Mutations in a minibinder against arsenate reductase

The target is arsenate reductase (glutaredoxin) from a Bacteroidales bacterium.

Target sequence: MLKIYHNTRCKKSRAALLFLEQKGIDFQVIDYIKSSITKDDVQVILLKMNAKAEELLRTQEPEFKKHCKGLSFTQPEWIRLICENPQMLKRPIVVGKYKAVIADPPEKILEVL

Starting binder sequence: MLDYSYLSRRERRRAARIVRRAMRVIHRKMDPVQDKILQMLAEGDDSPEAKALLAALYARRKKLNKADTRLARILHALEQ

The two are predicted to dock like this:
């Protein structure tokens, strides 16, 4: 069963949900703003994306510009920052059993299946 | 861009079944590798031995994942 990390106020998140529904794919919605996202959750996403933590960041977010821009952090430190400031996390993220993607455009979901 | 229009619909469906079977074999190999990586990350062992094992597991997972991705692209093209 796929997981989709989404924000209900985000057009991109809604587009990804519509794509999943149109394809008839079972999925679980994760509202990561209302629920905490754990270090383990982020590590799973990074493993399945073959990505570094920096690739998950919304660099245009005011919190990123205030606290992170121009600074260098280790991977554990970046992961901690994502957990403490979940609004900086790129969305939507679709997580399958072996792969994960930032589902923008929604067609990237096909890579996870 | 992969193009299988030279195959009949029946031939494409048969090929897709074969590709899905191959992907399932790869997934069964990926499962223990992925589970071990996640277990080791949760344990947090920073010893040189643990780091070396993690690196080997990441490399093996990457190879399996690359093969799975190539098969997924073939499957998508067969289903067009």
């Amino acid at each position: 069963m796929l997981k989709i990390y989404h924000n209900t106020r985000c057009k991109k998140s809604r587009a990804a949900l519509l794509f999943l529904e149109q394809k008839g794919i079972d999925f679980q919605v994760i509202d990561y703003i209302k629920s905490s996202i754990t270090k383990d959750d982020v590590q799973v996403i990074l493993l399945k994306m073959n990505a570094k933590a920096e690739e998950l960041l919304r660099t245009q977010e005011p919190e990123f510009k205030k606290h992170c821009k121009g600074l260098s952090f280790t991977q554990p430190e970046w992961i901690r920052l994502i957990c403490e400031n979940p609004q900086m996390l790129k969305r939507p993220i679709v997580v399958g059993k072996y792969k994960a993607v930032i589902a923008d455009p929604p067609e990237k979901i096909l890579e996870v299946l | 861009m992969l193009d299988y229009s030279y195959l009949s619909r029946r031939e494409r469906r048969r090929a897709a079944r074969i590709v899905r079977r191959a992907m399932r074999v790869i997934h069964r190999k990926m499962d223990p590798v992925q589970d071990k990586i996640l277990q080791m990350l949760a344990e947090g062992d920073d010893s040189p031995e643990a780091k070396a094992l993690l690196a080997a597991l990441y490399a093996r997972r990457k190879k399996l994942n690359k093969a799975d991705t190539r098969l997924a692209r073939i499957l998508h093209a067969l289903e067009q």

All structures and binding outcomes described here come from computation, and none is an experimental measurement.

M30F in the binder, compared with the starting design, produces looser predicted binding. Met30, in the first helix, rests against target Tyr98. Phenylalanine keeps that contact, and binder Thr69 gains a hydrogen bond to target Lys99, so the contacts do not explain the loss; a rigid ring may simply fit less well. The starting design remains the reference, the best design so far and the basis for further mutations.

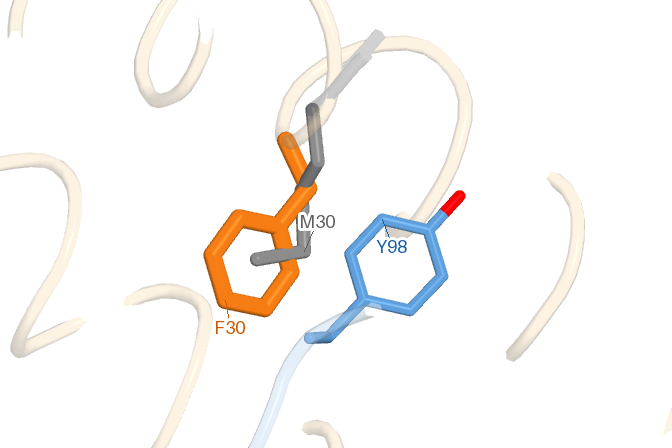
M30F beside target Tyr98, with the old side chain in gray, the new one in orange and the target in blue. Throughout, dashed lines are the polar contacts of just the one model drawn; a bond that most other predictions lack is treated as absent in the text.

Once H27M/D31V/N65D/D68F is introduced, the binder is predicted to bind far more loosely, and its placement on the target becomes uncertain. In the reference, binder His27 and Asp31 lie against target Tyr98, with Asp31 also hydrogen bonding to it, while Asn65 touches target Lys99 and Asp68 forms a salt bridge with that lysine. Removing these polar pairings probably contributes, although no mutation can be singled out. The reference is unchanged.

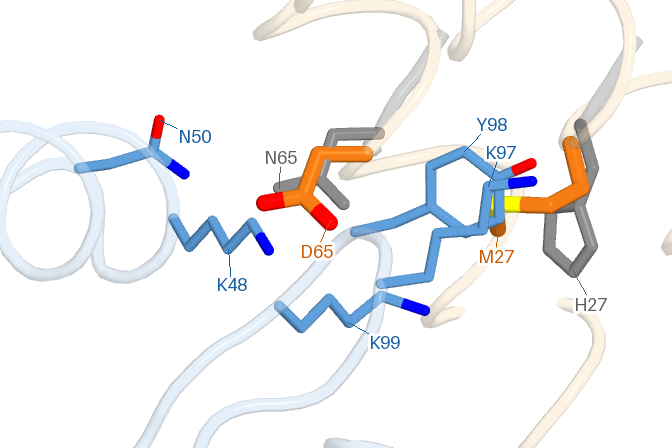
H27M and N65D, superimposed on the earlier design's pose, with target Lys48, Asn50, Lys97, Tyr98 and Lys99.

With M23K/R73Y in place, the binder outperforms the reference in the prediction. Neither original residue holds a stable contact. In the first helix, Lys23 now hydrogen bonds to the backbone of target Leu113, despite lying near the positive charge of target Lys99. In the second, Tyr73 lies against target Leu110 and Glu111 and hydrogen bonds to the latter, while binder Thr69 gains a bond to Lys99. The pair appears to extend the interface, and both mutations are carried forward.

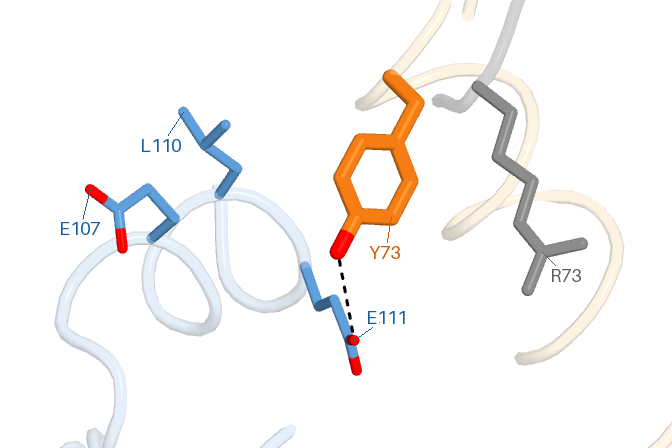
R73Y with target Glu107, Leu110 and Glu111.

Upon Y73W, the complex is predicted to form about as readily. Tryptophan keeps the packing and hydrogen bond with target Glu111 while exchanging target Leu110 for Glu107. An aromatic ring bearing a hydrogen bond donor seems to serve in either form. The reference keeps Tyr73.

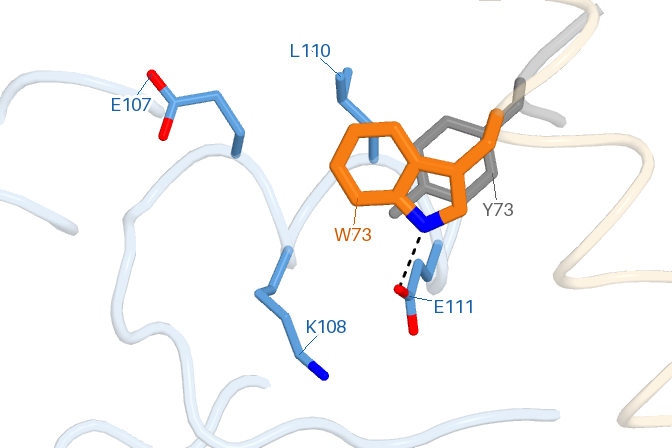
Y73W with target Glu107, Lys108, Leu110 and Glu111.

The computed effect of K23N/Q34E is to weaken binding greatly. The shorter Asn23 loses the bond to the backbone of target Leu113. Glu34 touches target Leu47 but gives up the bond from Gln34 to the backbone of target Lys97, plausibly because a carboxylate cannot donate as an amide does. A salt bridge between binder Asp31 and Lys97 also disappears. Neither mutation is kept.

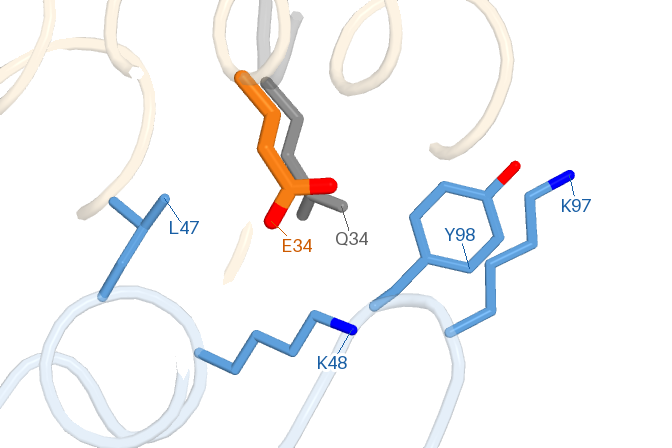
Q34E with target Leu47, Lys48, Lys97 and Tyr98.

R61Y, compared with the reference, produces tighter predicted binding. Arg61, in the second helix, contacts target Leu47 and hydrogen bonds to target Asn50 and the backbones of Leu47 and Tyr98. Tyrosine retains only the Leu47 packing and the Tyr98 bond, but its neighbors gain: binder Lys62 meets Asn50, Asn65 bonds to the backbone of target Lys48, and Asp68 settles against target Lys99. Although binder Asp31 loses its salt bridge to target Lys97, the ring may seat the helix better over the nonpolar leucine. This design becomes the reference.

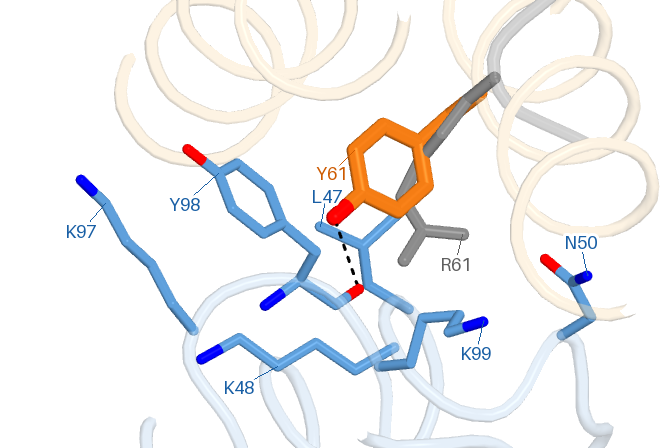
R61Y with target Leu47, Lys48, Asn50, Lys97, Tyr98 and Lys99.

Once M1G/L2P/N65S/H76N is introduced, the binder is expected to bind more tightly. Binder positions 1 and 2, in the terminal loop, have no lasting target contact before or after. Ser65 gives up the bond to the backbone of target Lys48, bonds to target Asn50 instead and stays against target Lys99. Asn76 touches target Leu110, as histidine did. Position 65 shows the clearest change in contacts, but its contribution is not isolated. All four mutations enter the reference.

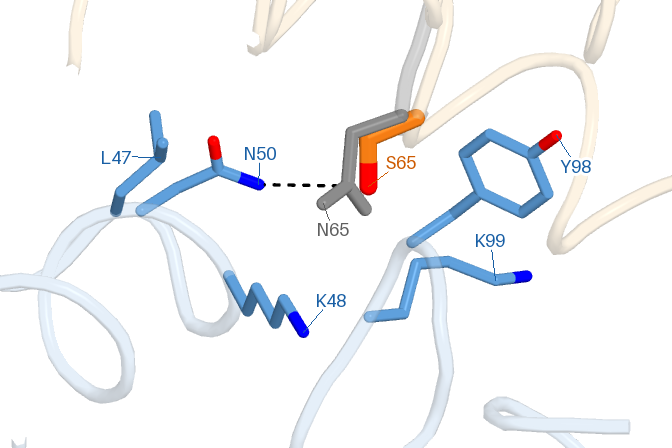
N65S with target Leu47, Lys48, Asn50, Tyr98 and Lys99.

With K23L in place, the modelled binder underperforms the reference. The leucine side chain cannot hydrogen bond to the backbone of target Leu113 and finds no other stable partner. This single mutation suggests that the bond outweighs any repulsion from target Lys99, and binder Lys23 is retained.

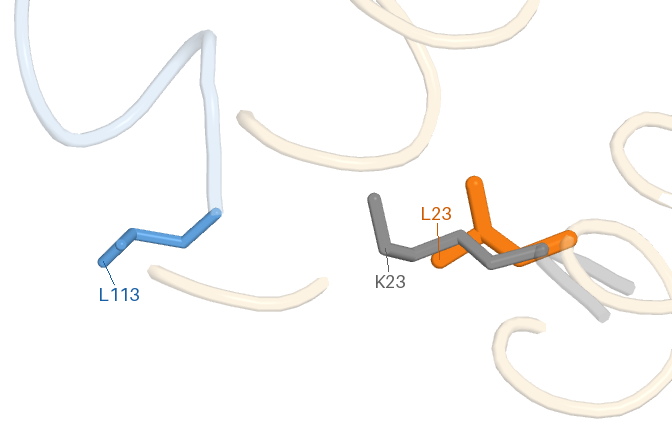
K23L with target Leu113.

Upon Y58K, the complex is expected to form about as readily. Tyr58, in the second helix, leans on target Leu47, whereas lysine makes no persistent contact. The ring appears dispensable, perhaps because binder Ile37, Leu38 and Tyr61 also cover that leucine. The reference stands.

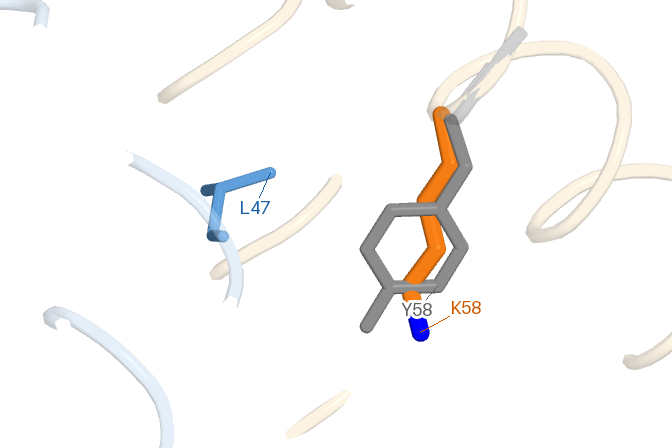
Y58K with target Leu47.

The predicted effect of Y4F/K51E is to leave binding essentially as it is. Binder position 4, in the terminal loop, and position 51, in the second helix, do not engage the target in either design, which probably explains why even a charge reversal is tolerated. Neither mutation is kept.

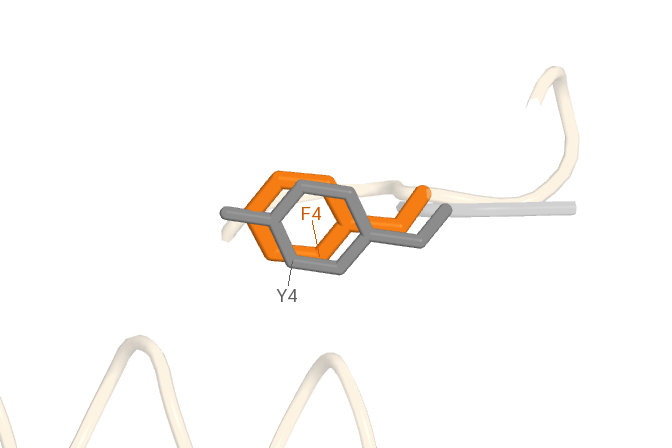
Y4F, with no target residue near enough to be drawn.

K23H/S65G/T69N/A72V, compared with the reference, produces much looser predicted binding. His23 only grazes target Leu113, without the backbone bond, and Gly65 loses the bond to target Asn50 and may also destabilize its helix. Asn69 still bonds to target Lys99 but leaves target Glu111, while Val72, like alanine, makes only glancing contacts. Binder Tyr73 loses both its packing and its bond with Glu111. The penalty may reflect several of these losses, and the design is set aside.

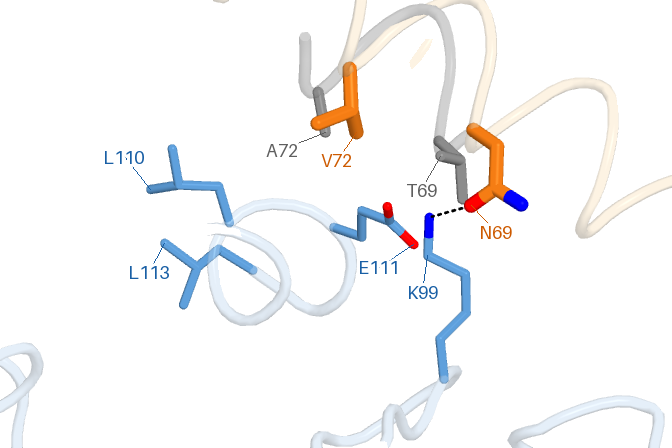
T69N and A72V with target Lys99, Leu110, Glu111 and Leu113.

Once H27M/D68H is introduced, the binder is predicted to bind more loosely. Met27 preserves the contact with target Tyr98. His68 hydrogen bonds to target Lys99 and the backbone of target Glu111, but the salt bridge from Asp68 to Lys99 is gone. Elsewhere, binder Asp31 regains its salt bridge to target Lys97, Ser65 adds a backbone hydrogen bond with Lys99, and Leu41 leaves target Gln43. The new bonds may not make up for the lost charge pair, though the two mutations are not separated. The reference is retained.

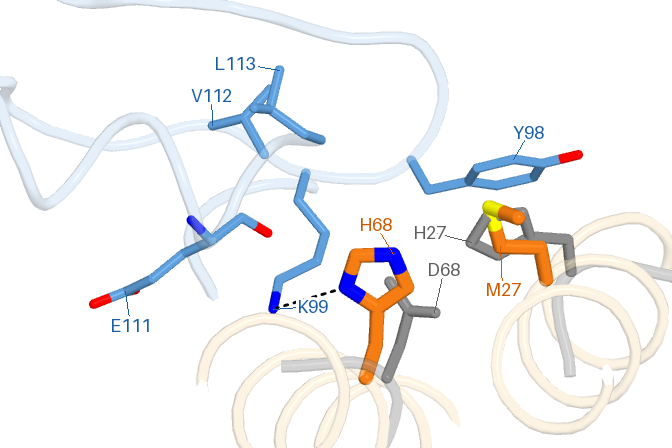
D68H and H27M with target Tyr98, Lys99, Glu111, Val112 and Leu113.

With A42K in place, the binder roughly matches the reference in predicted binding. Neither alanine nor lysine at this first-helix position holds a contact with the target, so the added charge apparently finds no partner. The mutation is not carried forward.

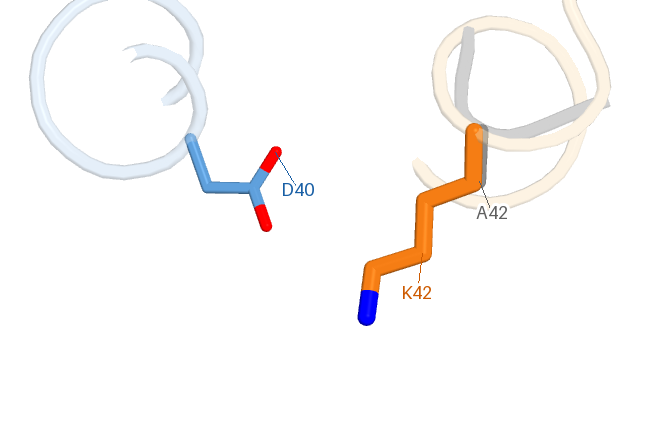
A42K with target Asp40.

Upon H27V/Y58I/A72K/N76D, the complex is computed to form far less readily. Val27 and Ile58 still meet target Tyr98 and Leu47, respectively, and Lys72 only brushes target Leu110 and Leu113. Asp76 loses the contact with Leu110, possibly because a negative charge is poorly suited to a nonpolar residue next to target Glu111. The hydrogen bonds from binder Lys23 to Leu113 and from binder Ser65 to target Asn50 also vanish, suggesting a wider shift in fit. The reference is unchanged.

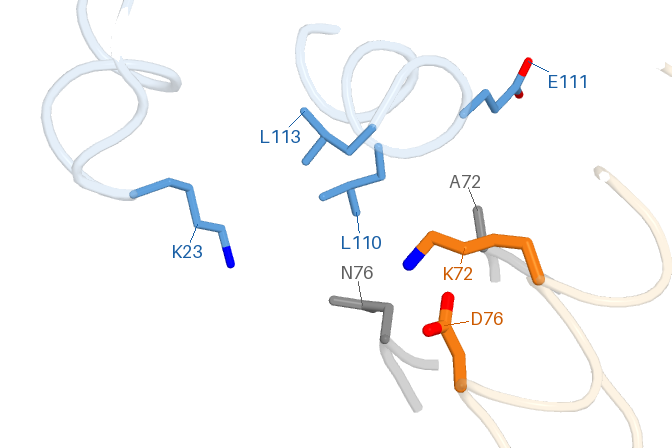
A72K and N76D with the target's Lys23, Leu110, Glu111 and Leu113.

The expected effect of Y4F/L41F is to leave binding about the same. Position 4 again has no stable contact, and Phe41, in the first helix, rests on target Gln43 as leucine did. Binder Leu38 loses its contact with target Leu47 at no evident net cost. Neither mutation is kept.

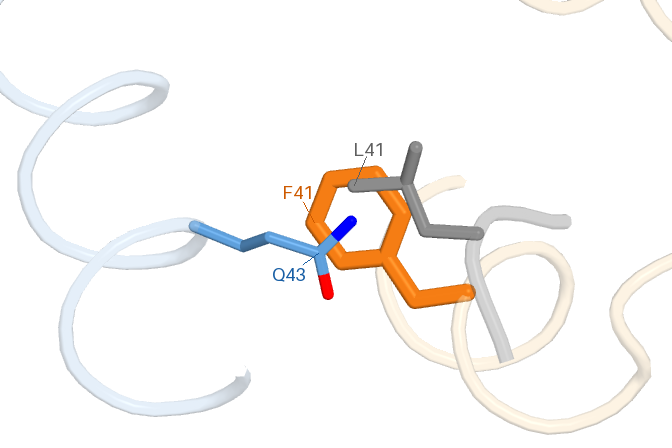
L41F with target Gln43.

M30F/I37T/S65N/D68L, compared with the reference, produces far looser predicted binding. Phe30 and Thr37 maintain the contacts with target Tyr98 and Leu47, respectively. Asn65 touches target Asn50 without serine's hydrogen bond, bonding instead to target Lys99 and the backbone of Lys48. Leu68 lies against Lys99 but cannot form the salt bridge. That loss probably contributes, as may M30F, which is unfavorable alone in the starting design. These mutations are set aside.

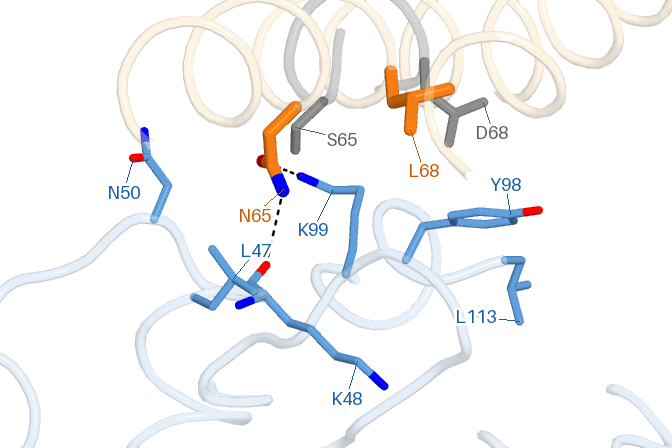
S65N and D68L with target Leu47, Lys48, Asn50, Tyr98, Lys99 and Leu113.

The best design overall carries M1G/L2P/M23K/R61Y/N65S/R73Y/H76N. It is predicted to bind far better than the starting design, and its interface is modelled with confidence.

Final binder sequence: GPDYSYLSRRERRRAARIVRRAKRVIHRKMDPVQDKILQMLAEGDDSPEAKALLAALYARYKKLSKADTRLAYILNALEQ

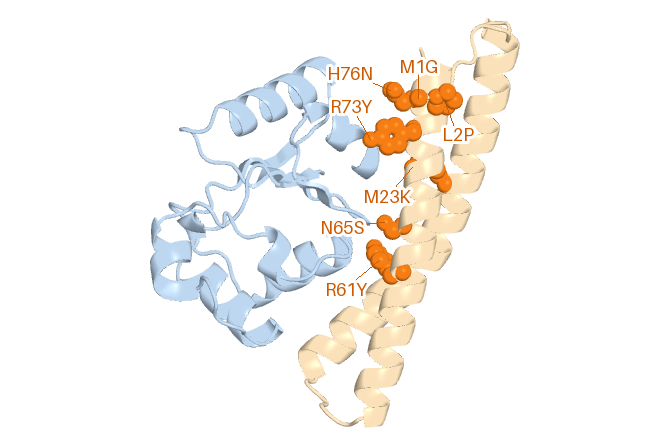
The final complex, with the target in pale blue, the binder in pale orange and side chains that differ from the start as orange spheres.

The predictions favor a binder that covers target Leu47 and Tyr98 and surrounds them with specific polar contacts. At Leu47, tyrosine is preferred to arginine at binder position 61, alongside nonpolar Ile37 and Leu38. Tyr98 is met by binder His27, Asp31 and Met30, where methionine is preferred to phenylalanine. The favored polar set pairs binder Lys23 and Gln34 with the target backbone at Leu113 and Lys97, Ser65 with target Asn50, and Asp68 and Thr69 with target Lys99; of these, only Lys23 is supported by a single mutation. Near target Leu110 and Glu111, the predictions favor an aromatic hydrogen bond donor at binder position 73 and, less certainly, a neutral residue at 76. Binder positions 4, 41, 42, 51 and 58 tolerate the substitutions tried. The changes to avoid are those that remove the hydrogen bonds to the target backbone from positions 23 and 34 or the negative charge from position 68, since every design that does so is predicted to bind more weakly.